The target is a YtzH-like family protein.

Target sequence: MGLNRQHQLQLIKDILTDHQLDCCGTVAEYEQVGRVIQLMLAKEDLDADIRQLLTDIYDYSQKGTSVHSIDAHIEAHQSHLSEWVENIPLS

Starting nanobody, numbered sequentially along its chain: EVQLVESGGGLVQPGRSLTLSCAASGFIDLIDVMGWYRQAPGKQRELVAAIVNGEPDYADSVKGRFTISRDNAKNSIYLQMNSLRPEDTALYYCAALDVRIQRFYWGQGTQVTVSS

Computed backbone of the complex, before any changes:
């Protein structure tokens, strides 16, 4: 359980950091983040702050699968990406 | 509202098999995750198996022994439990998760007891 959680949080952080720094992304990356978050939330082992953080990232990622321009979607969310990346709890 | 009804629990000997069923009804169009959870006495409820975007995922303790499946025409999910062990004894719940509002919908549970 805990080993999978740290790897899952790292995957999310890595993808969002790449979006923040490079302003490039793919639908597949958004789908991967969405699936990981769904699994994490289903396991019921997260506190409320982390659940809300992941829910916000989930909404961003799901919208990213259907936008006209992923680059524009990333640009519009730069301040959110910065906050999310900073607040992902890795130890 | 989402309603979930489980069936198929019972008393079985170790090494035997059992199939659980869960029928869903109501406003299920926005449910992102459906799955099976279990709670043994004195333990926290744990996810056993889920279908996430059509793909199954399993707890390590049941991988290779349990299979989750879905029948879209009946809005039902199933849990095939093979090679049952005494530690699988628990109350099994079907659940659905609406990720956007962080809301679980639960069935009433069906008891599985594995004893020699």
């Amino acid at each position: 359980m805990g080993l999978n959680r740290q790897h899952q949080l790292q995957l999310i952080k890595d993808i969002l950091t790449d979006h923040q720094l490079d302003c490039c992304g793919t639908v597949a990356e958004y789908e991967q983040v969405g699936r990981v978050i769904q699994l994490m939330l289903a396991k019921e082992d997260l506190d409320a702050d982390i659940r809300q953080l992941l829910t916000d990232i989930y909404d961003y990622s799901q919208k990213g699968t259907s936008v006209h321009s992923i680059d524009a979607h990333i640009e519009a969310h730069q301040s959110h990406l910065s906050e999310w990346v900073e607040n992902i709890p890795l130890s | 509202e989402v309603q979930l009804v489980e069936s198929g629990g019972g008393l079985v000997q170790p090494g035997r098999s059992l199939t659980l069923s869960c029928a869903a009804s109501g406003f299920i169009d926005l449910i992102d995750v459906m799955g099976w959870y279990r709670q043994a006495p004195g333990k926290q409820r744990e996810l056993v198996a889920a279908i996430v975007n059509g793909e199954p995922d399993y707890a390590d303790s049941v991988k290779g022994r349990f299979t989750i499946s879905r029948d879209n025409a009946k809005n039902s999910i199933y849990l095939q439990m093979n090679s049952l062990r005494p530690e699988d004894t628990a109350l099994y719940y079907c659940a659905a998760l609406d990720v956007r509002i962080q809301r679980f919908y639960w069935g009433q549970g069906t008891q599985v007891t594995v004893s020699s």

All structures and binding outcomes here are computed predictions, not laboratory measurements.

The first candidate, F104W, yields a binder predicted to grip the target far less firmly than its parent, the starting nanobody. In the parent, F104 of CDR3 rests against target residues A42 and E44. With tryptophan there, no reliable bound arrangement emerges. The spot may be particular about side-chain shape, leaving the larger double ring unable to sit as phenylalanine does. F104 stays.

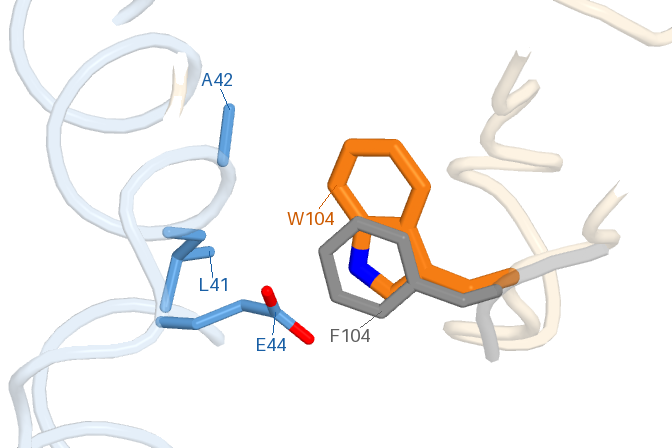
F104W laid onto the parent's pose, with the old side chain in gray, the new one in orange and target residues L41, A42 and E44 in blue. Throughout, dashed lines are the polar contacts of just the one model drawn; the discussion ignores those that don't recur across predictions.

With V33D, in CDR1, predicted affinity is greatly diminished versus the parent. The valine lies against target Q38, whereas the aspartate variant cannot be placed on the target with confidence. The two side chains are similar in size, so the likely problem is charge: a carboxylate is costly to pull out of water into a space suited to a nonpolar group. The replacement is dropped.

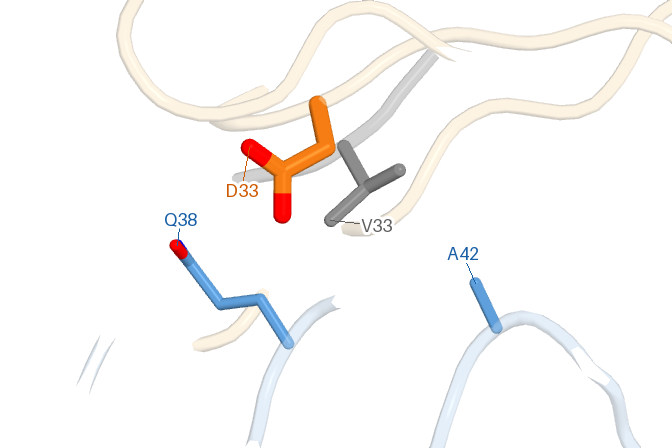
V33D laid onto the parent's pose, near target Q38 and A42.

For the F104L variant, modelled affinity falls steeply relative to the parent. Leucine keeps this CDR3 position hydrophobic but removes the ring that meets target A42 and E44, and the complex becomes uncertain. Since a larger and a smaller nonpolar residue both fare badly, the size and flat face of phenylalanine probably matter. The parent is unchanged.

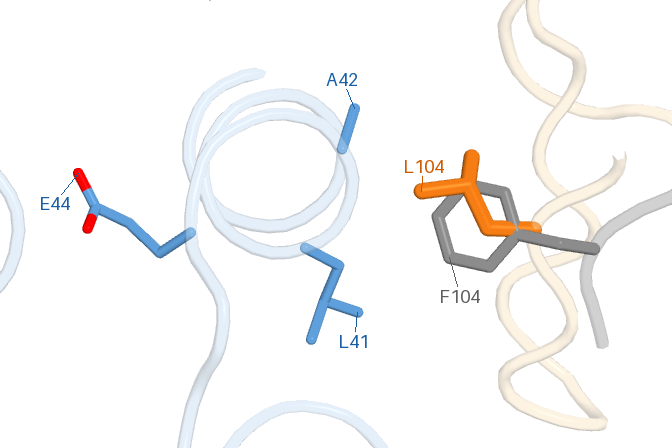
F104L beside target L41, A42 and E44.

E55Q, in CDR2, gives a candidate expected to hold the target about as firmly as the parent. E55 lies along target R35 and forms a salt bridge with it. Glutamine offers a hydrogen bond instead, while the binder's framework residue Y37 loses its packing against target A42. The charge at position 55 therefore seems dispensable, but with no clear gain the replacement is not kept.

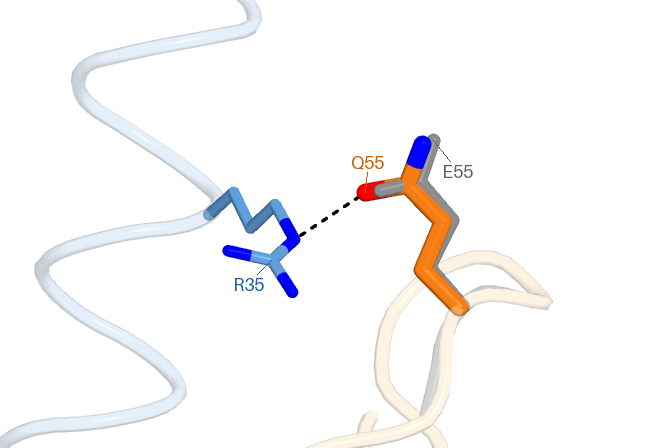
E55Q beside target R35.

With N53S, also in CDR2, predicted affinity improves over the parent. Asparagine hydrogen-bonds to target Q38, and serine keeps a bond to that residue while also settling against target R35. The shorter side chain may let the loop fit the helix more closely. The gain comes despite the loss of the salt bridge between binder E55 and R35, another sign that this charge pair matters little. The N53S candidate becomes the parent.

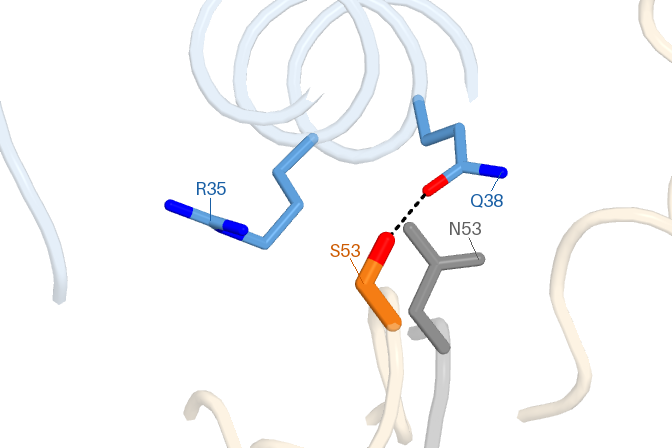
N53S with target R35 and Q38.

When F104W is made on this new parent, computed affinity falls sharply. Once again, the phenylalanine's contacts with target A42 and E44 give way to a complex with no dependable arrangement. The improvement in CDR2 evidently does not make up for tryptophan in CDR3, and F104 is retained.

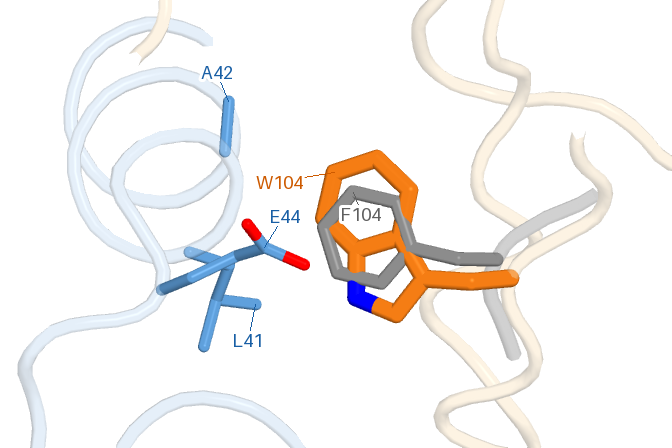
F104W in the N53S background, with target L41, A42 and E44.

D32E, in CDR1, yields a binder predicted to grip about as firmly as the parent. D32 hydrogen-bonds to target Q38 through its backbone, and both bonds to and leans on target Y58. The longer glutamate only grazes Q38, although binder V99 picks up a contact with that residue. Either the aspartate's bonds add little or the new packing offsets their loss. The parent keeps D32.

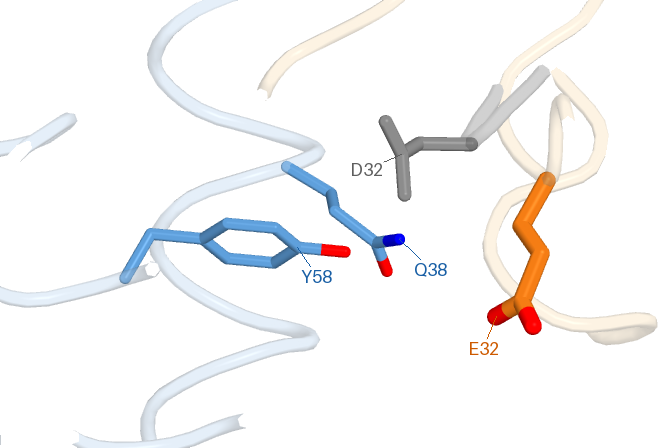
D32E with target Q38 and Y58.

L97V, in CDR3, leaves modelled affinity diminished versus the parent. Leucine reaches target L41, a natural nonpolar partner, while valine, one carbon shorter, makes no lasting contact. Binder V99 gains a contact with target Q38, but D32 no longer rests on target Y58 and Q102 loses its hydrogen bond to target Q52. Leucine's fit may thus help seat other parts of the interface. It stays.

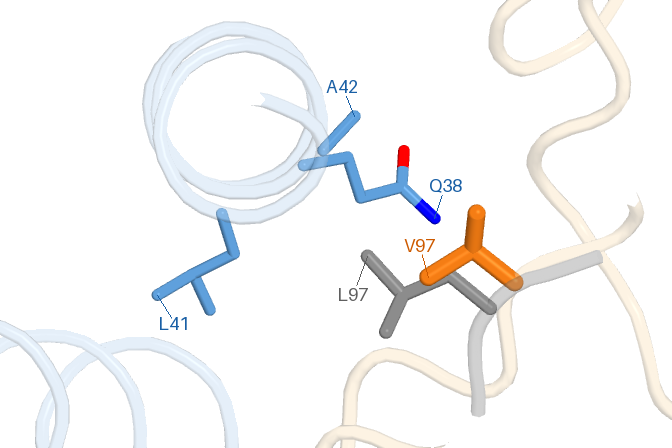
L97V with target Q38, L41 and A42.

For Y58L, which replaces the binder's own Y58 in CDR2, predicted affinity stays level with the parent. Both tyrosine and leucine form a backbone-to-backbone hydrogen bond with target M1. Such a bond uses no side-chain atoms, which probably explains the tolerance. The replacement is not carried forward.

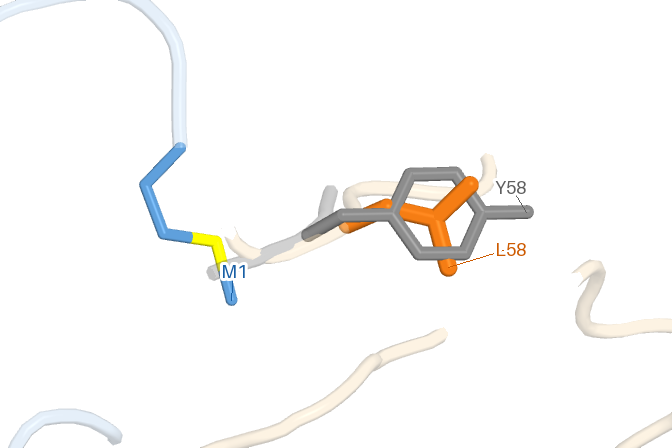
The binder's Y58L replacement beside target M1.

V99K, in CDR3, produces a candidate expected to hold the target far less firmly than the parent. Valine sits against target L41 and Y58, an aliphatic and an aromatic side chain. With lysine, no convincing complex is predicted, plausibly because a long, positively charged side chain is a poor match for this largely nonpolar patch. The candidate is set aside.

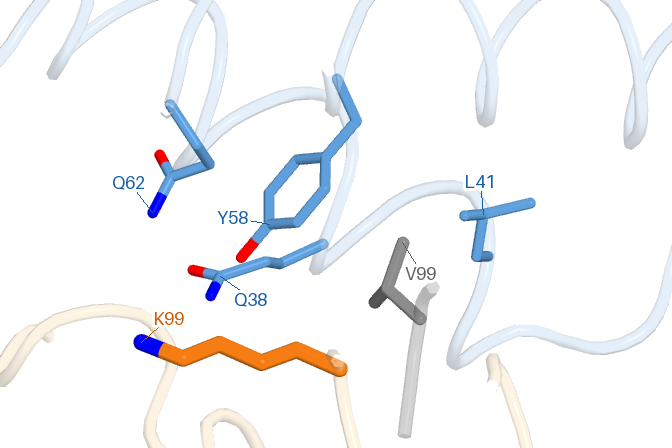
V99K laid onto the parent's pose, among target Q38, L41, Y58 and Q62.

With S53D, computed affinity is lower than the parent's. Aspartate preserves this CDR2 position's contact with target R35 but loses the hydrogen bond to target Q38. An acid next to an arginine might look attractive, yet no salt bridge appears. A small neutral residue seems to fit better, and serine remains.

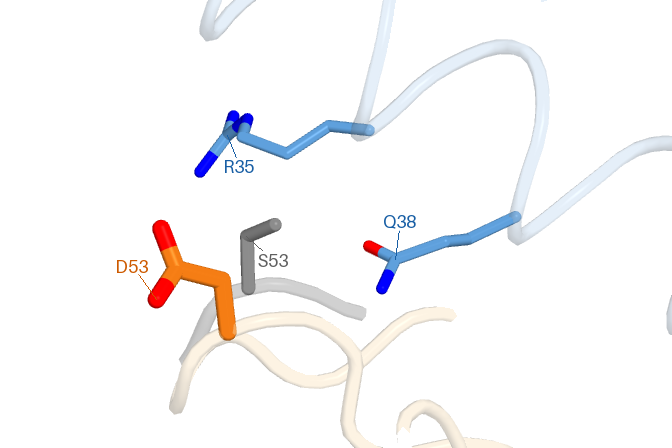
S53D with target R35 and Q38.

For the S53E variant, predicted affinity falls relative to the parent. In place of serine's packing and hydrogen bond, glutamate makes only glancing contact with target R35, Q38 and Q62. A new salt bridge elsewhere, between binder R100 and target D59, is not enough to compensate. Both acids lose the bond to Q38, suggesting that close fit counts for more here than a charge opposite to R35. S53 is kept.

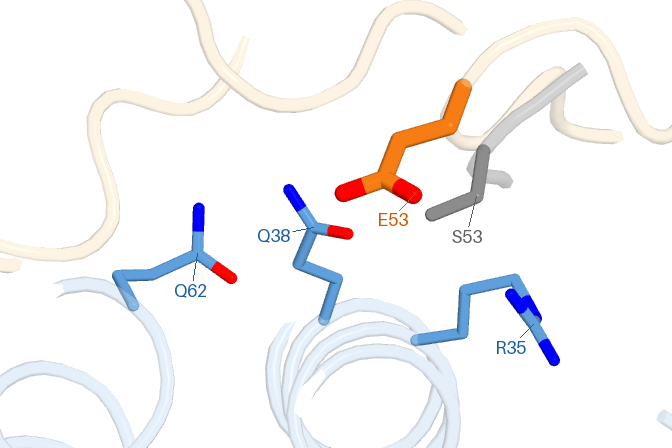
S53E with target R35, Q38 and Q62.

L97I yields a binder modelled to grip less firmly than the parent. Isoleucine meets target A42 instead of L41. Binder R100 gains a contact with target Y58, but three other binder-to-target contacts go: D32 against Y58, V99 against L41, and the hydrogen bond from Q102 to Q52. Isoleucine matches leucine in size but, like valine, branches next to the backbone, so shape is the likely issue. The parent keeps L97.

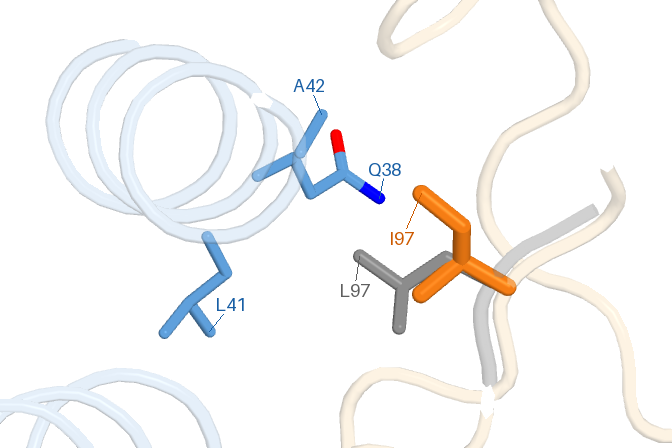
L97I with target Q38, L41 and A42.

With D32H, the parent's predicted affinity is essentially retained. Histidine gives up the aspartate's hydrogen bonds to target Q38 and Y58, along with the packing against Y58, and merely brushes Q38. As with glutamate, losing these contacts has little apparent cost, perhaps because water can satisfy the same polar groups. The replacement is not adopted.

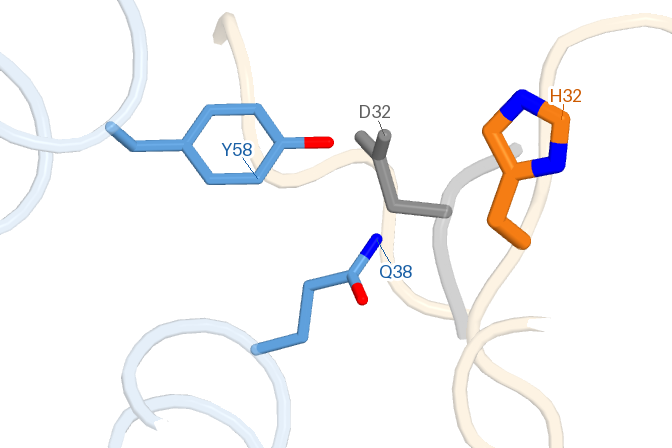
D32H with target Q38 and Y58.

For Q102S, in CDR3, expected affinity stays about level with the parent. Glutamine lies against target R51 and T55 and hydrogen-bonds to Q52, whereas serine bonds to R51. Elsewhere, binder V99 gains packing with target Q38 and D32 loses it with target Y58. Position 102 appears able to trade one polar interaction for another. The parent is unchanged.

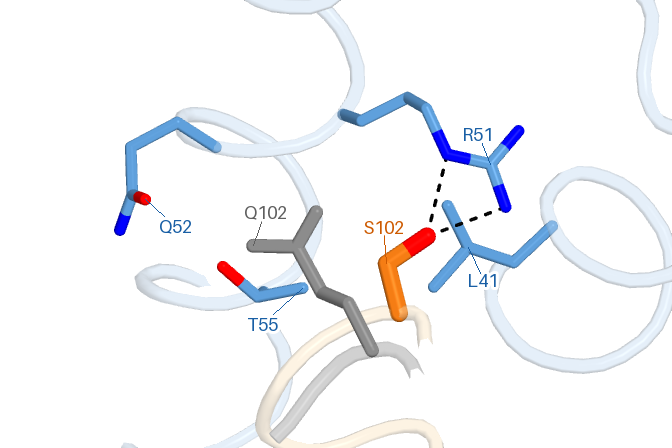
Q102S with target L41, R51, Q52 and T55.

D32L gives a candidate predicted to hold the target less firmly than the parent. Leucine loses the aspartate's bonds and only skims target Q38, while binder V99 gains a contact there. Glutamate shows much the same pattern without a penalty, so the contacts do not explain the drop. The position may simply prefer a polar side chain. D32 stays.

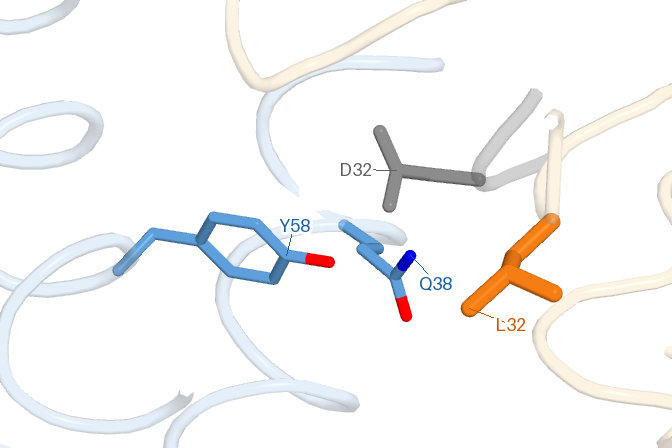
D32L with target Q38 and Y58.

With L97K, modelled affinity is severely diminished versus the parent. Where leucine rests on target L41, the lysine variant has no trustworthy bound arrangement. It probably adds the cost of burying a charge to the poor fit inferred for valine and isoleucine. Leucine is retained.

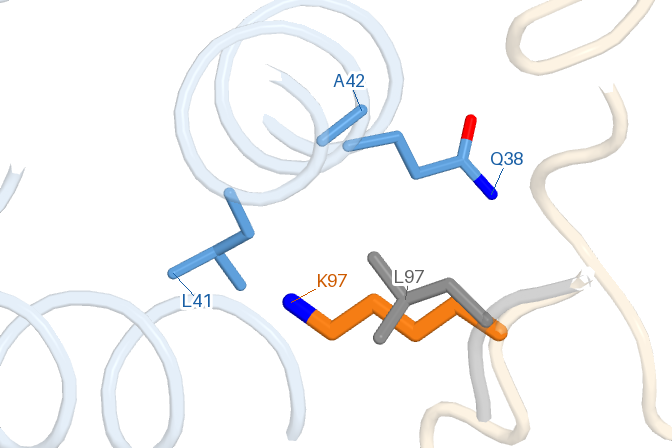
L97K laid onto the parent's pose, near target Q38, L41 and A42.

For the V99I variant, predicted affinity rises greatly relative to the parent. Isoleucine keeps valine's contacts with target L41 and Y58 and extends to Q38 and T55. It has the same branching next to the backbone and one more carbon, which likely fills spare room between these helical residues without introducing a charge as lysine does. This candidate, carrying N53S+V99I, becomes the parent.

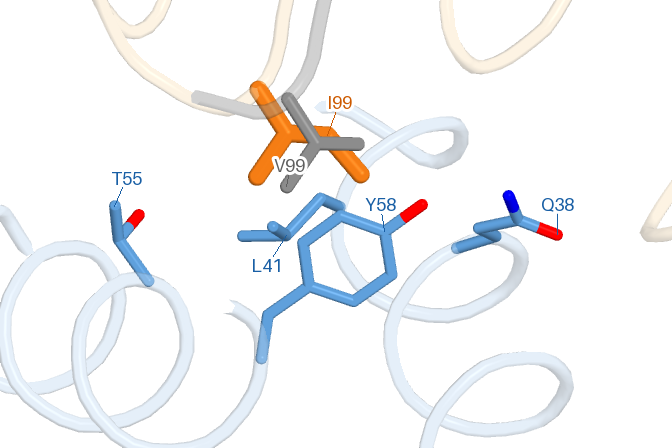
V99I among target Q38, L41, T55 and Y58.

E55G yields a binder expected to grip the target more firmly than that parent. Here E55 makes only a faint contact with target R35, and glycine has no persistent contact at all, so direct interactions do not account for the gain. Glycine may allow a more comfortable CDR2 backbone turn, something glutamine would not offer, though E55Q is made on a different parent. The replacement is kept.

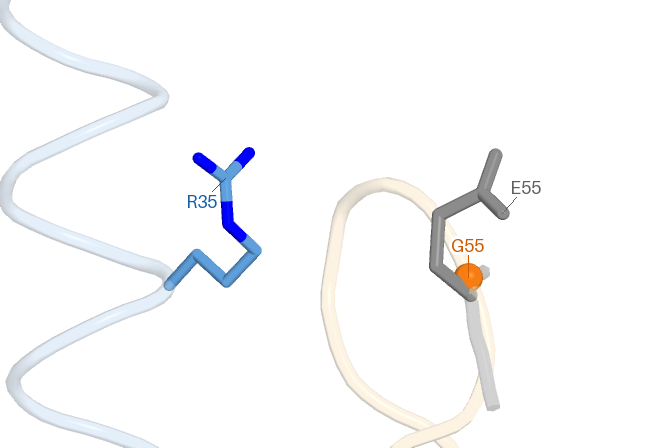
E55G beside target R35.

The best design of the series is N53S+E55G+V99I, which has a confidently modelled interface and is predicted to bind far more strongly than the starting nanobody.

Final sequence: EVQLVESGGGLVQPGRSLTLSCAASGFIDLIDVMGWYRQAPGKQRELVAAIVSGGPDYADSVKGRFTISRDNAKNSIYLQMNSLRPEDTALYYCAALDIRIQRFYWGQGTQVTVSS

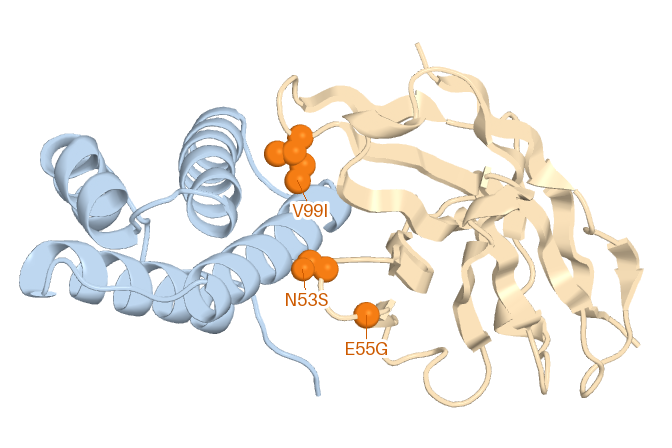
The whole final complex, with the target in pale blue, the binder in pale orange and the replacements N53S+E55G+V99I as orange spheres.

Against this target, the predictions favor closely fitted nonpolar side chains on the helical surface around Q38, L41, A42, T55 and Y58. In the binder's CDR3, that means isoleucine at 99 to span the patch, leucine at 97 to reach target L41, and phenylalanine at 104 against target A42 and E44. In CDR1, valine at 33 suits the spot beside target Q38. In CDR2, the favored residues are small and neutral: serine at 53, next to target R35 and Q38, and glycine at 55.

Several other binder residues contribute contacts, though no candidate tests them. V52 lies against target R35, Q38 and L39, and D57 against L39. From the framework, Y37 meets target A42, while R45 forms a salt bridge with target E44 and W106 rests against it. There is some freedom at binder positions 32 and 102, which accept the polar alternatives tried, and at binder position 58, which bonds through its backbone.

The predictions disfavor aspartate at 33, lysine at 97 or 99, acids at 53 and leucine at 32. They also disfavor seemingly conservative changes of shape, namely valine or isoleucine at 97 and leucine or tryptophan at 104. Overall, they reward a snug fit on the target's nonpolar patch more than charge pairing with its R35.